# Fitting a minibinder to a group II intron maturase

A protein surface that mixes positive charge with greasy side chains asks two things of a binder. Nonpolar patches need a close-fitting cover, while the charged groups among them need either a partner or access to water. The site here, on a group II intron maturase from Actinomycetes, posed that problem with lysines and arginines scattered among aromatic and aliphatic residues.

The target sequence, possibly a single domain of the protein: MAFDKNRKQVYTGFLPAVSPDKLTEMSRKLAAWRIHRRTNQTLSEIARWLNPVLRGWFNYFTVFYPSRVKPLCERIDRHLMRWAQWKYERFKRSDKKARQWLKAVRERAPRLFAHWELRY

The starting design, an 82-residue minibinder: EEEEEEEEEEEEEEEAENFYGFINFLARLAEKEARKMGIVFTEEQEIEMLEMLADDFGDGDYYLSLAKKKRIIRRAIRKLMQ

In silico complex, binder last:
């Protein structure tokens, strides 16, 4: 992030209060990938692509912003849920069924996605 | 022996109260049917089966007979294995 000299702010140090919306930045990146449109891929194929990125994100958050991990994980799950709703007609009009299906997947493959290894 | 297995499966189906219970019932049924065919799913195959179940079972299929559910599942297993 660029520093703006004209602000005349007193620096409070290097605390990431200077990056107060890292969650928002990562959420925008997540949305920009348009996971829901990858209906020609299996869930495992999505996980293989996504997991390296998630591991990098969570290595950062678990050290510097542990309280922000849960909202990010929930956002990732919403994108996966939306993907399921786009891919499978049975879920298209039922958020509840898509969530319940994804819950069953997580229960049976709790390490499929990197963020599922976290508690939230 | 088969009759007892079917009775147990029917009891498990009746205990499924929501879609989460239903999808888990179908997954367990798929594991049992695969074992009869000499197949034990890998983790990746379990996930792919769950995707096939999402595609193969619609709203009206909840009420299909157990025999029909098994036939749909066996077809999915054959697709999964080639």
């Amino acid at each position: 992030m660029a520093f703006d000299k004209n602000r005349k702010q007193v620096y409070t140090g290097f605390l990431p209060a200077v990056s107060p919306d890292k969650l928002t930045e990562m959420s925008r990146k997540l949305a920009a990938w348009r996971i829901h449109r990858r209906t020609n891929q299996t869930l495992s194929e999505i996980a293989r692509w996504l997991n390296p990125v998630l591991r990098g994100w969570f290595n950062y958050f678990t050290v510097f912003y542990p309280s922000r991990v849960k909202p990010l994980c929930e956002r990732i799950d919403r994108h996966l849920m939306r993907w399921a709703q786009w891919k499978y007609e049975r879920f298209k009009r039922s958020d509840k069924k898509a969530r319940q299906w994804l819950k069953a997947v997580r229960e049976r493959a709790p390490r499929l996605f990197a963020h599922w290894e976290l508690r939230y | 022996e088969e009759e007892e297995e079917e009775e147990e499966e029917e009891e498990e189906e009746e205990e499924a109260e929501n879609f989460y219970g239903f999808i888990n019932f179908l997954a367990r049924l798929a594991e049992k049917e695969a074992r009869k065919m000499g197949i034990v799913f890998t983790e990746e195959q379990e996930i792919e089966m769950l995707e096939m179940l999402a595609d193969d079972f619609g709203d009206g299929d909840y009420y299909l007979s157990l025999a029909k559910k098994k036939r749909i599942i066996r077809r999915a297993i054959r697709k999964l294995m080639q």

Every structure and outcome below reflects how a prediction model saw the interface, and none was measured in a lab. A script chose the mutations, and each was made in and compared with the working design, the best one up to that point. Mutated residues always belong to the binder.

## Trial 1: p.Glu51Arg

Glu51, in the binder's third helix, formed a salt bridge with the target's Lys87, hydrogen-bonded to Tyr88 and the Leu43 backbone, and lay against Thr42 and Trp101. With arginine there, predicted binding was greatly reduced.

The model could not place the variant with confidence. Arginine probably both repelled Lys87 and failed to accept the hydrogen bonds that the carboxylate had.

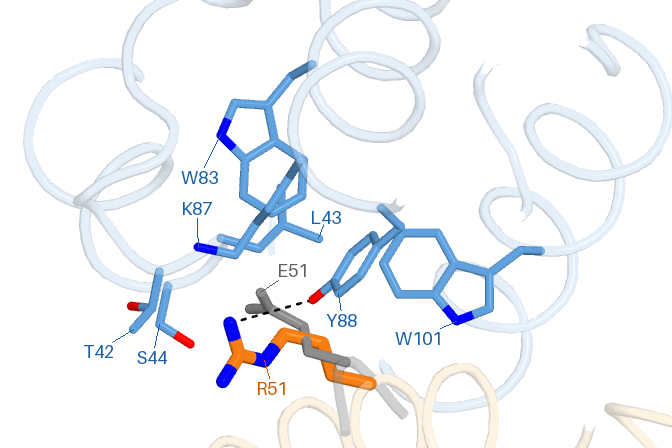
The p.Glu51Arg site, with the old side chain in gray, the new one in orange and target residues, including Leu43, Lys87 and Tyr88, in blue. In every panel, a dashed line is a polar contact in that particular model; a bond that most other predictions lack is treated as absent in the text.

## Trial 2: p.Glu51Ala

The same glutamate, with its links to the target's Lys87, Tyr88 and Leu43, was shortened to alanine. The modelled interaction became much weaker.

Ala51 touched only Tyr88, and salt bridges from the binder's Glu31 and Glu44 to the target's Arg108 and Arg48 also disappeared. Since alanine introduces no repulsion, the glutamate's own interactions seemed to matter.

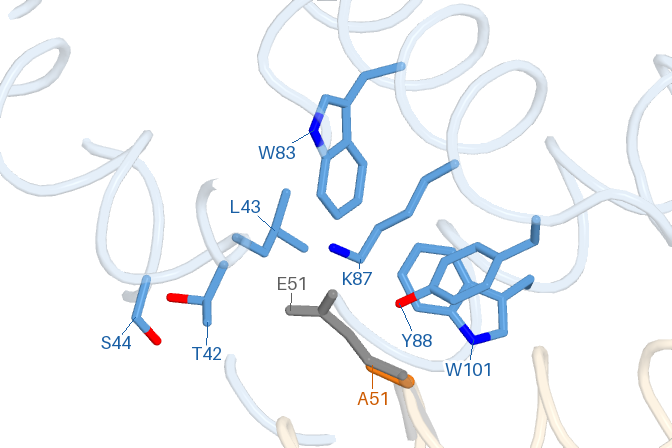
Close-up of p.Glu51Ala beside the target's Leu43, Lys87, Tyr88 and Trp101.

## Trial 3: p.Phe19Trp

Phe19, in the binder's second helix, rested on the target's Phe91, Lys97 and Gln100. Enlarging it to tryptophan was expected to reduce affinity substantially.

Trp19 kept Phe91 and Lys97 but traded Gln100 for Arg90. The binder gained contacts elsewhere, including a backbone hydrogen bond from Ala54 to the target's Arg90, yet the larger ring may have fitted poorly.

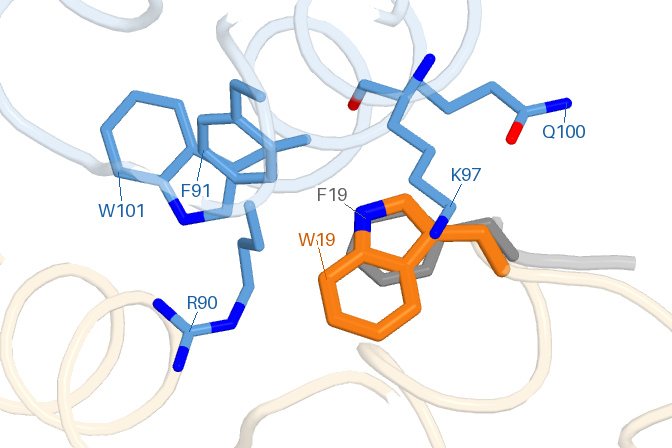
Close-up of p.Phe19Trp with the target's Arg90, Phe91, Lys97 and Gln100.

## Trial 4: p.Ile47Glu

Ile47, in the third helix, covered the target's loop residues Ala109 and Leu112. Substituting glutamate reduced predicted binding sharply.

No reliable pose emerged. A carboxylate pressed against these nonpolar residues would likely give up water without finding a partner.

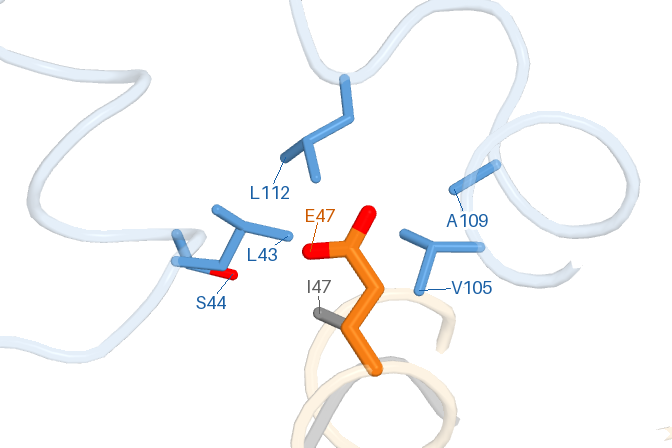
The p.Ile47Glu variant laid onto the earlier design's pose, near the target's Leu43, Ala109 and Leu112.

## Trial 5: p.Phe19Leu

Leucine replaced the ring that lay on the target's Phe91, Lys97 and Gln100. Predicted binding was essentially unchanged, and the working design kept Phe19.

Leu19 reached the same residues and added a backbone hydrogen bond with Gln100, while the binder's Ile23 met the target's Ala104. A hydrophobic side chain of moderate size apparently sufficed, aromatic or not.

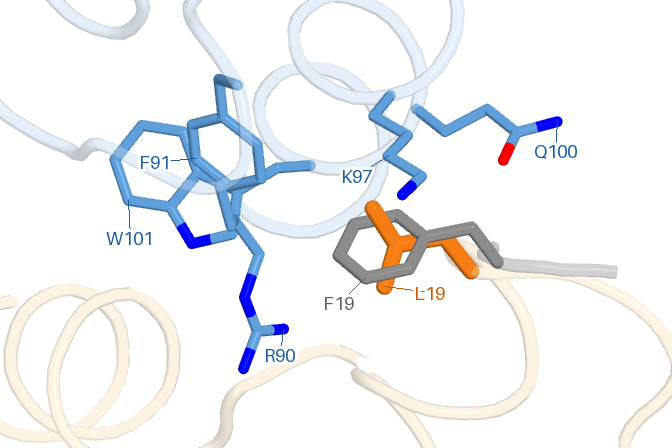
Close-up of p.Phe19Leu with the target's Phe91, Lys97 and Gln100.

## Trial 6: p.Phe19Gly

Glycine removed the side chain facing the target's Phe91, Lys97 and Gln100 altogether. The modelled interaction got far weaker.

Gly19 only grazed Gln100, and the binder lost Asn24's backbone hydrogen bond to Arg108 and Glu44's salt bridge to Arg48. Uncovering Phe91 was a likely cost, and glycine also tends to destabilize helices.

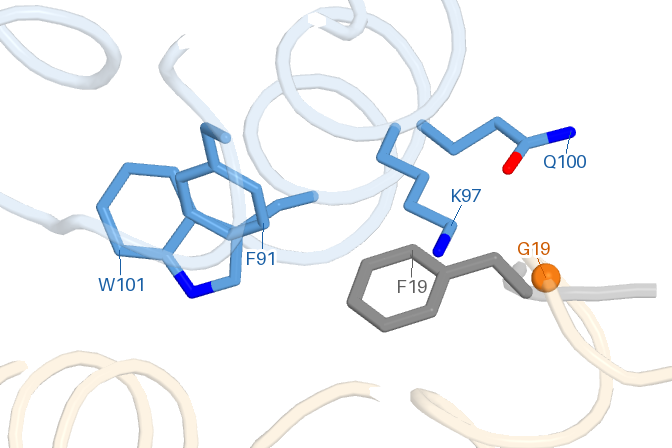
Close-up of p.Phe19Gly with the target's Phe91, Lys97, Gln100 and Trp101.

## Trial 7: p.Leu50Ile

Leu50, in the third helix, nestled against the target's Val105 and Arg108 and made a backbone hydrogen bond with Trp101. Swapping it for its isomer, isoleucine, brought a large reduction in predicted binding.

Ile50 kept that bond and touched Trp101 and Arg108, but lost Val105. The binder's Asn24 also lost a hydrogen bond to Arg108. Branching next to the backbone may have kept the side chain from reaching deep enough.

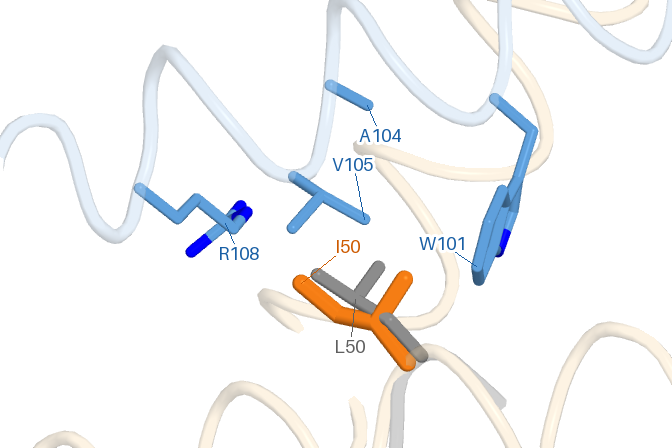
Close-up of p.Leu50Ile with the target's Trp101, Ala104, Val105 and Arg108.

## Trial 8: p.Asp59Phe

Asp59, in the fourth helix, formed a salt bridge with the target's Lys97. Phenylalanine in its place was expected to reduce affinity by a wide margin.

The ring hardly met Lys97. It probably sacrificed a useful charge pair and found little to cover in return.

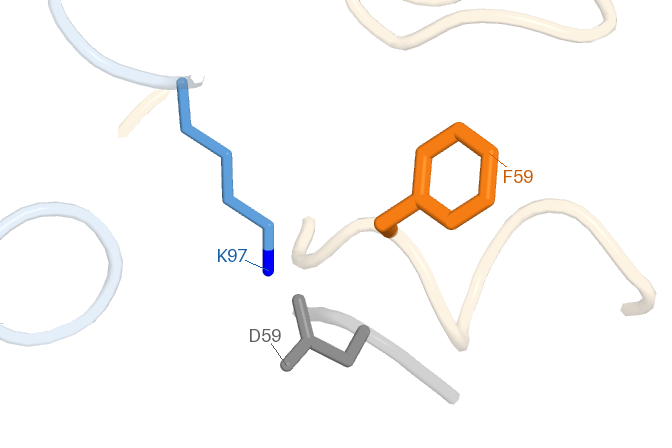
Close-up of p.Asp59Phe and the target's Lys97, with the old binder laid onto the new pose.

## Trial 9: p.Met49Ile

Met49 sat in the third helix without any persistent contact with the target. When it became isoleucine, the modelled interaction got weaker, and Met49 stayed.

Ile49 made no lasting contact either. The binder's Glu44 picked up the target's Ser44, and its Glu43 left Ala109. These shifts did not explain the result, though an effect on the binder's own packing was possible.

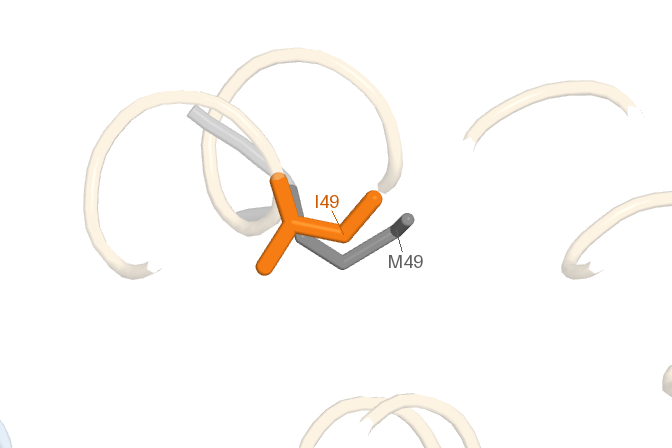
Close-up of p.Met49Ile, with no target residue near enough to be drawn.

## Trial 10: p.Leu50Gln

Glutamine took the place of the leucine lying against the target's Val105 and Arg108. Predicted binding was severely reduced.

The model settled on no convincing arrangement. Glutamine has enough length, but its polar amide was probably ill suited to the surface around Trp101 and Val105.

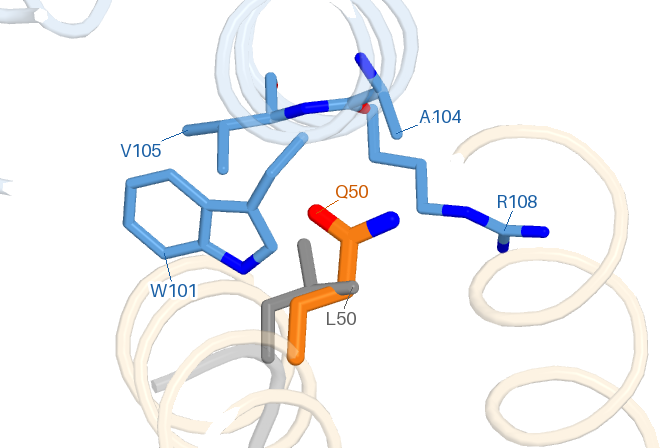
The p.Leu50Gln variant laid onto the earlier design's pose, beside the target's Trp101, Val105 and Arg108.

## Trial 11: p.Leu50Asn

Asparagine offered a leucine-like outline for the same contact with the target's Val105 and Arg108. The modelled interaction weakened drastically.

The binder's placement was again uncertain. With both amides faring badly, the position appeared to need a nonpolar side chain as well as a suitable shape.

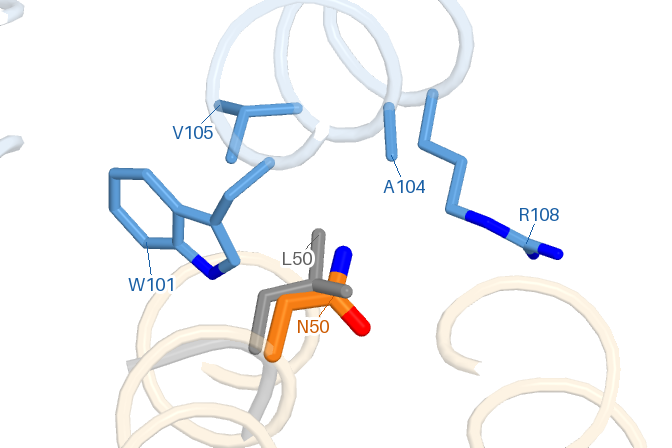
The p.Leu50Asn variant laid onto the earlier design's pose, beside the target's Trp101, Val105 and Arg108.

## Trial 12: p.Ile47Phe

The isoleucine over the target's Ala109 and Leu112 was exchanged for phenylalanine. This was expected to reduce affinity greatly.

The prediction gave no trustworthy pose. Hydrophobicity alone was evidently insufficient, perhaps because the rigid ring needed more room than the target's loop allowed.

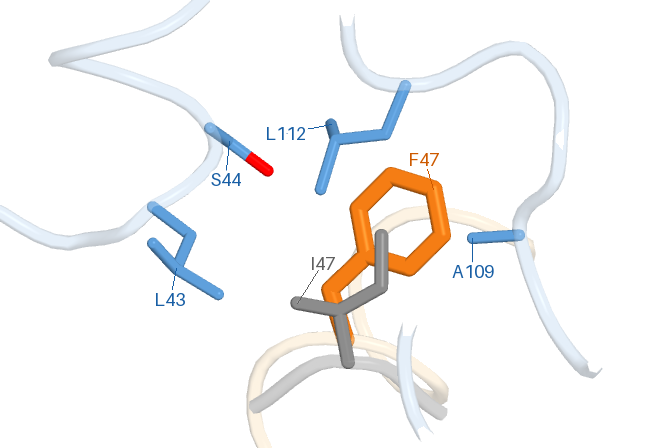
Close-up of p.Ile47Phe with the target's Leu43, Ser44, Ala109 and Leu112.

## Trial 13: p.Leu50Met

Leu50, still against the target's Val105 and Arg108, was changed to methionine. Predicted binding was improved, and the variant became the working design.

Met50 retained those contacts and the backbone hydrogen bond with Trp101, and it also packed against Trp101 and Ala104. The gain came although the binder's Asn24 lost a hydrogen bond to Arg108 and its Glu43 left Ala109. A long, flexible, nonpolar chain plausibly filled this space better than the branched or polar alternatives.

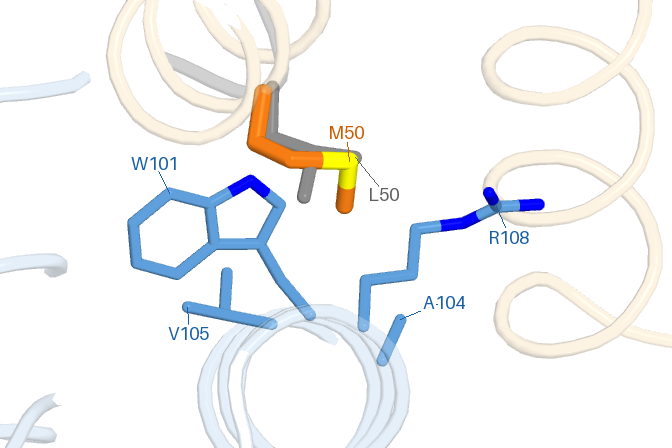
Close-up of p.Leu50Met with the target's Trp101, Ala104, Val105 and Arg108.

## Trial 14: p.Ala54Ile

In the new working design, Ala54 of the third helix faced the target's Tyr88, Phe91 and Trp101 and made a backbone hydrogen bond with Arg90. Isoleucine left the modelled interaction about as strong as before and was not carried forward.

Ile54 preserved these contacts and also leaned on Arg90, which gained a salt bridge with the binder's Asp59. The aromatic cluster seemed to accommodate extra nonpolar bulk without rewarding it.

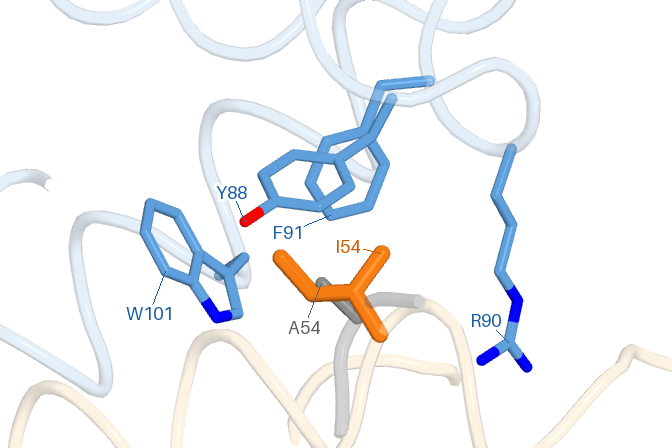
Close-up of p.Ala54Ile with the target's Tyr88, Arg90, Phe91 and Trp101.

## Trial 15: p.Ala54Glu

The alanine among the target's Tyr88, Phe91 and Trp101 next became glutamate. Predicted binding was strongly reduced.

The model could not dock this variant confidently. Because isoleucine had been tolerated, burying a charge among the rings was a likelier problem than size, even with Arg90 nearby.

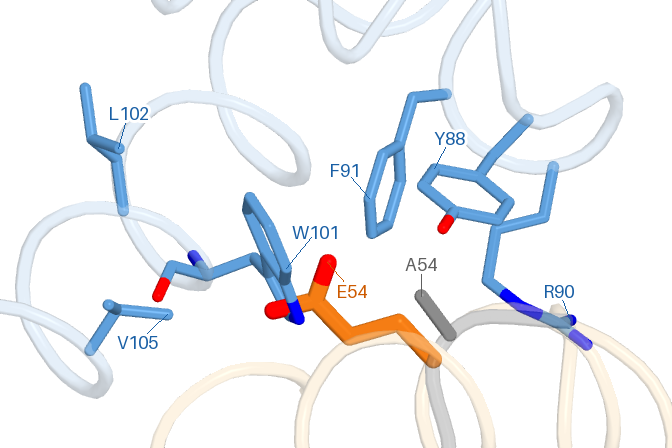
The p.Ala54Glu variant laid onto the earlier design's pose, among the target's Tyr88, Arg90, Phe91 and Trp101.

## Trial 16: p.Glu46Ile

Glu46, in the third helix, formed a salt bridge with the target's Arg108 in the working design. Replacing it with isoleucine was expected to enhance affinity, so the mutation was carried forward alongside Met50.

Ile46 packed against Arg108. The binder regained the Asn24 hydrogen bond to Arg108 and the Glu43 contact with Ala109, while its Glu31 and Glu44 lost their salt bridges. Arginine has a hydrocarbon stem, and covering it may have been worth more than a charge pair competing with water.

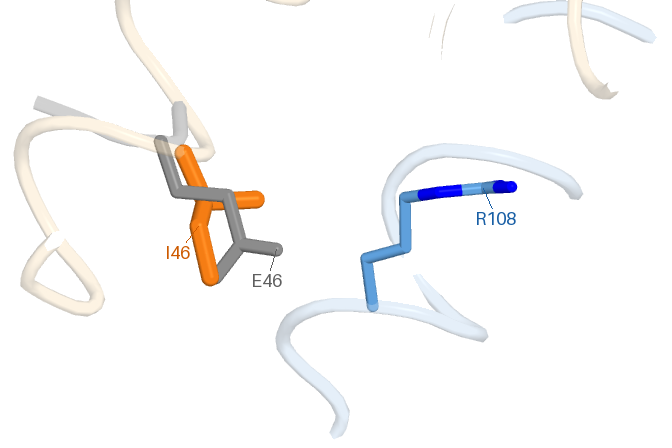
Close-up of p.Glu46Ile with the target's Arg108.

## Trial 17: p.Ile47Val

Ile47, now touching the target's Leu43 as well as Ala109 and Leu112, was trimmed to valine. The modelled interaction held roughly steady, and the working design retained isoleucine.

Val47 kept Leu43 and Leu112 but lost Ala109, and the binder's Glu44 recovered its salt bridge with Arg48. A compact aliphatic residue seemed sufficient where a charge and a ring had both fared poorly.

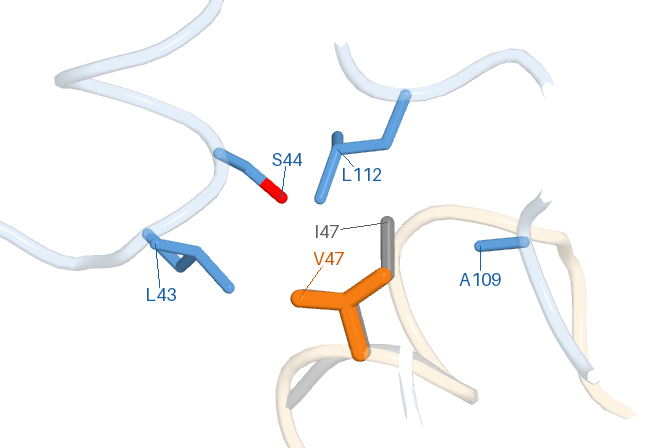
Close-up of p.Ile47Val with the target's Leu43, Ala109 and Leu112.

## Trial 18: p.Tyr20Ser

Tyr20, in the second helix, lay across the target's Gln100, Lys103 and Glu107, hydrogen-bonding to Glu107 and, through a backbone bond, to Gln100. Serine reduced predicted binding and was not kept.

Ser20 merely touched Gln100, although the binder's Glu44 again paired with Arg48. Serine keeps a hydroxyl, but presumably lacked the reach to engage Glu107 or cover Lys103.

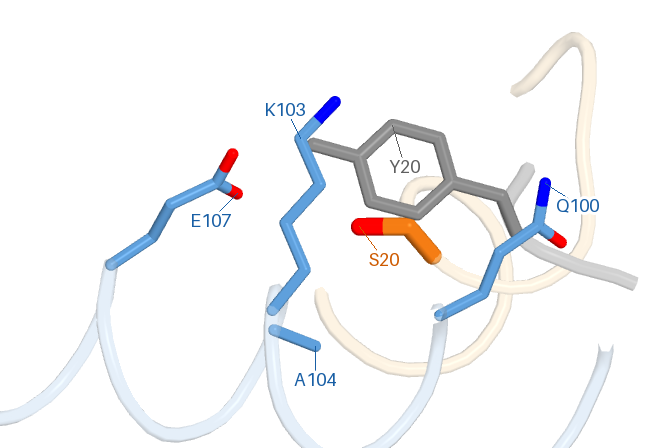
Close-up of p.Tyr20Ser with the target's Gln100, Lys103, Ala104 and Glu107.

## The resulting design

The best design overall combined p.Leu50Met and p.Glu46Ile. Its predicted binding was improved over the start, and its interface was modelled with confidence.

Its sequence: EEEEEEEEEEEEEEEAENFYGFINFLARLAEKEARKMGIVFTEEQIIEMMEMLADDFGDGDYYLSLAKKKRIIRRAIRKLMQ

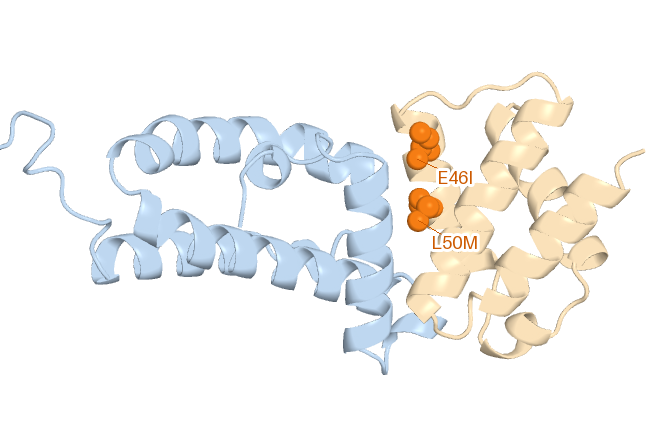
The whole final complex, with the target in pale blue, the binder in pale orange and the side chains that differ from the start as orange spheres.

## What this target wants from a binder

The predictions favored a closely fitted nonpolar stripe along the binder's third helix. That meant isoleucine at 46 against the target's Arg108, isoleucine or valine at 47 over Leu43 and Leu112, methionine at 50 against Trp101, Ala104 and Val105, and alanine or isoleucine at 54 in the aromatic cluster. On the second helix, they favored phenylalanine or leucine at 19 to cover the target's Phe91, and tyrosine at 20 to reach Glu107.

Negative charge was favored at particular spots: the binder's Glu51, held by the target's Lys87, Tyr88 and Leu43 backbone, and its Asp59, paired with Lys97. Despite the target's many basic residues, other salt bridges appeared dispensable.

The predictions argued against removing those two acids, or putting glutamate at 47 or 54 or an amide at 50. Shape mattered too, so they also disfavored tryptophan or glycine at 19, serine at 20, phenylalanine at 47, and isoleucine at 50 or even at 49, which made no lasting contact with the target.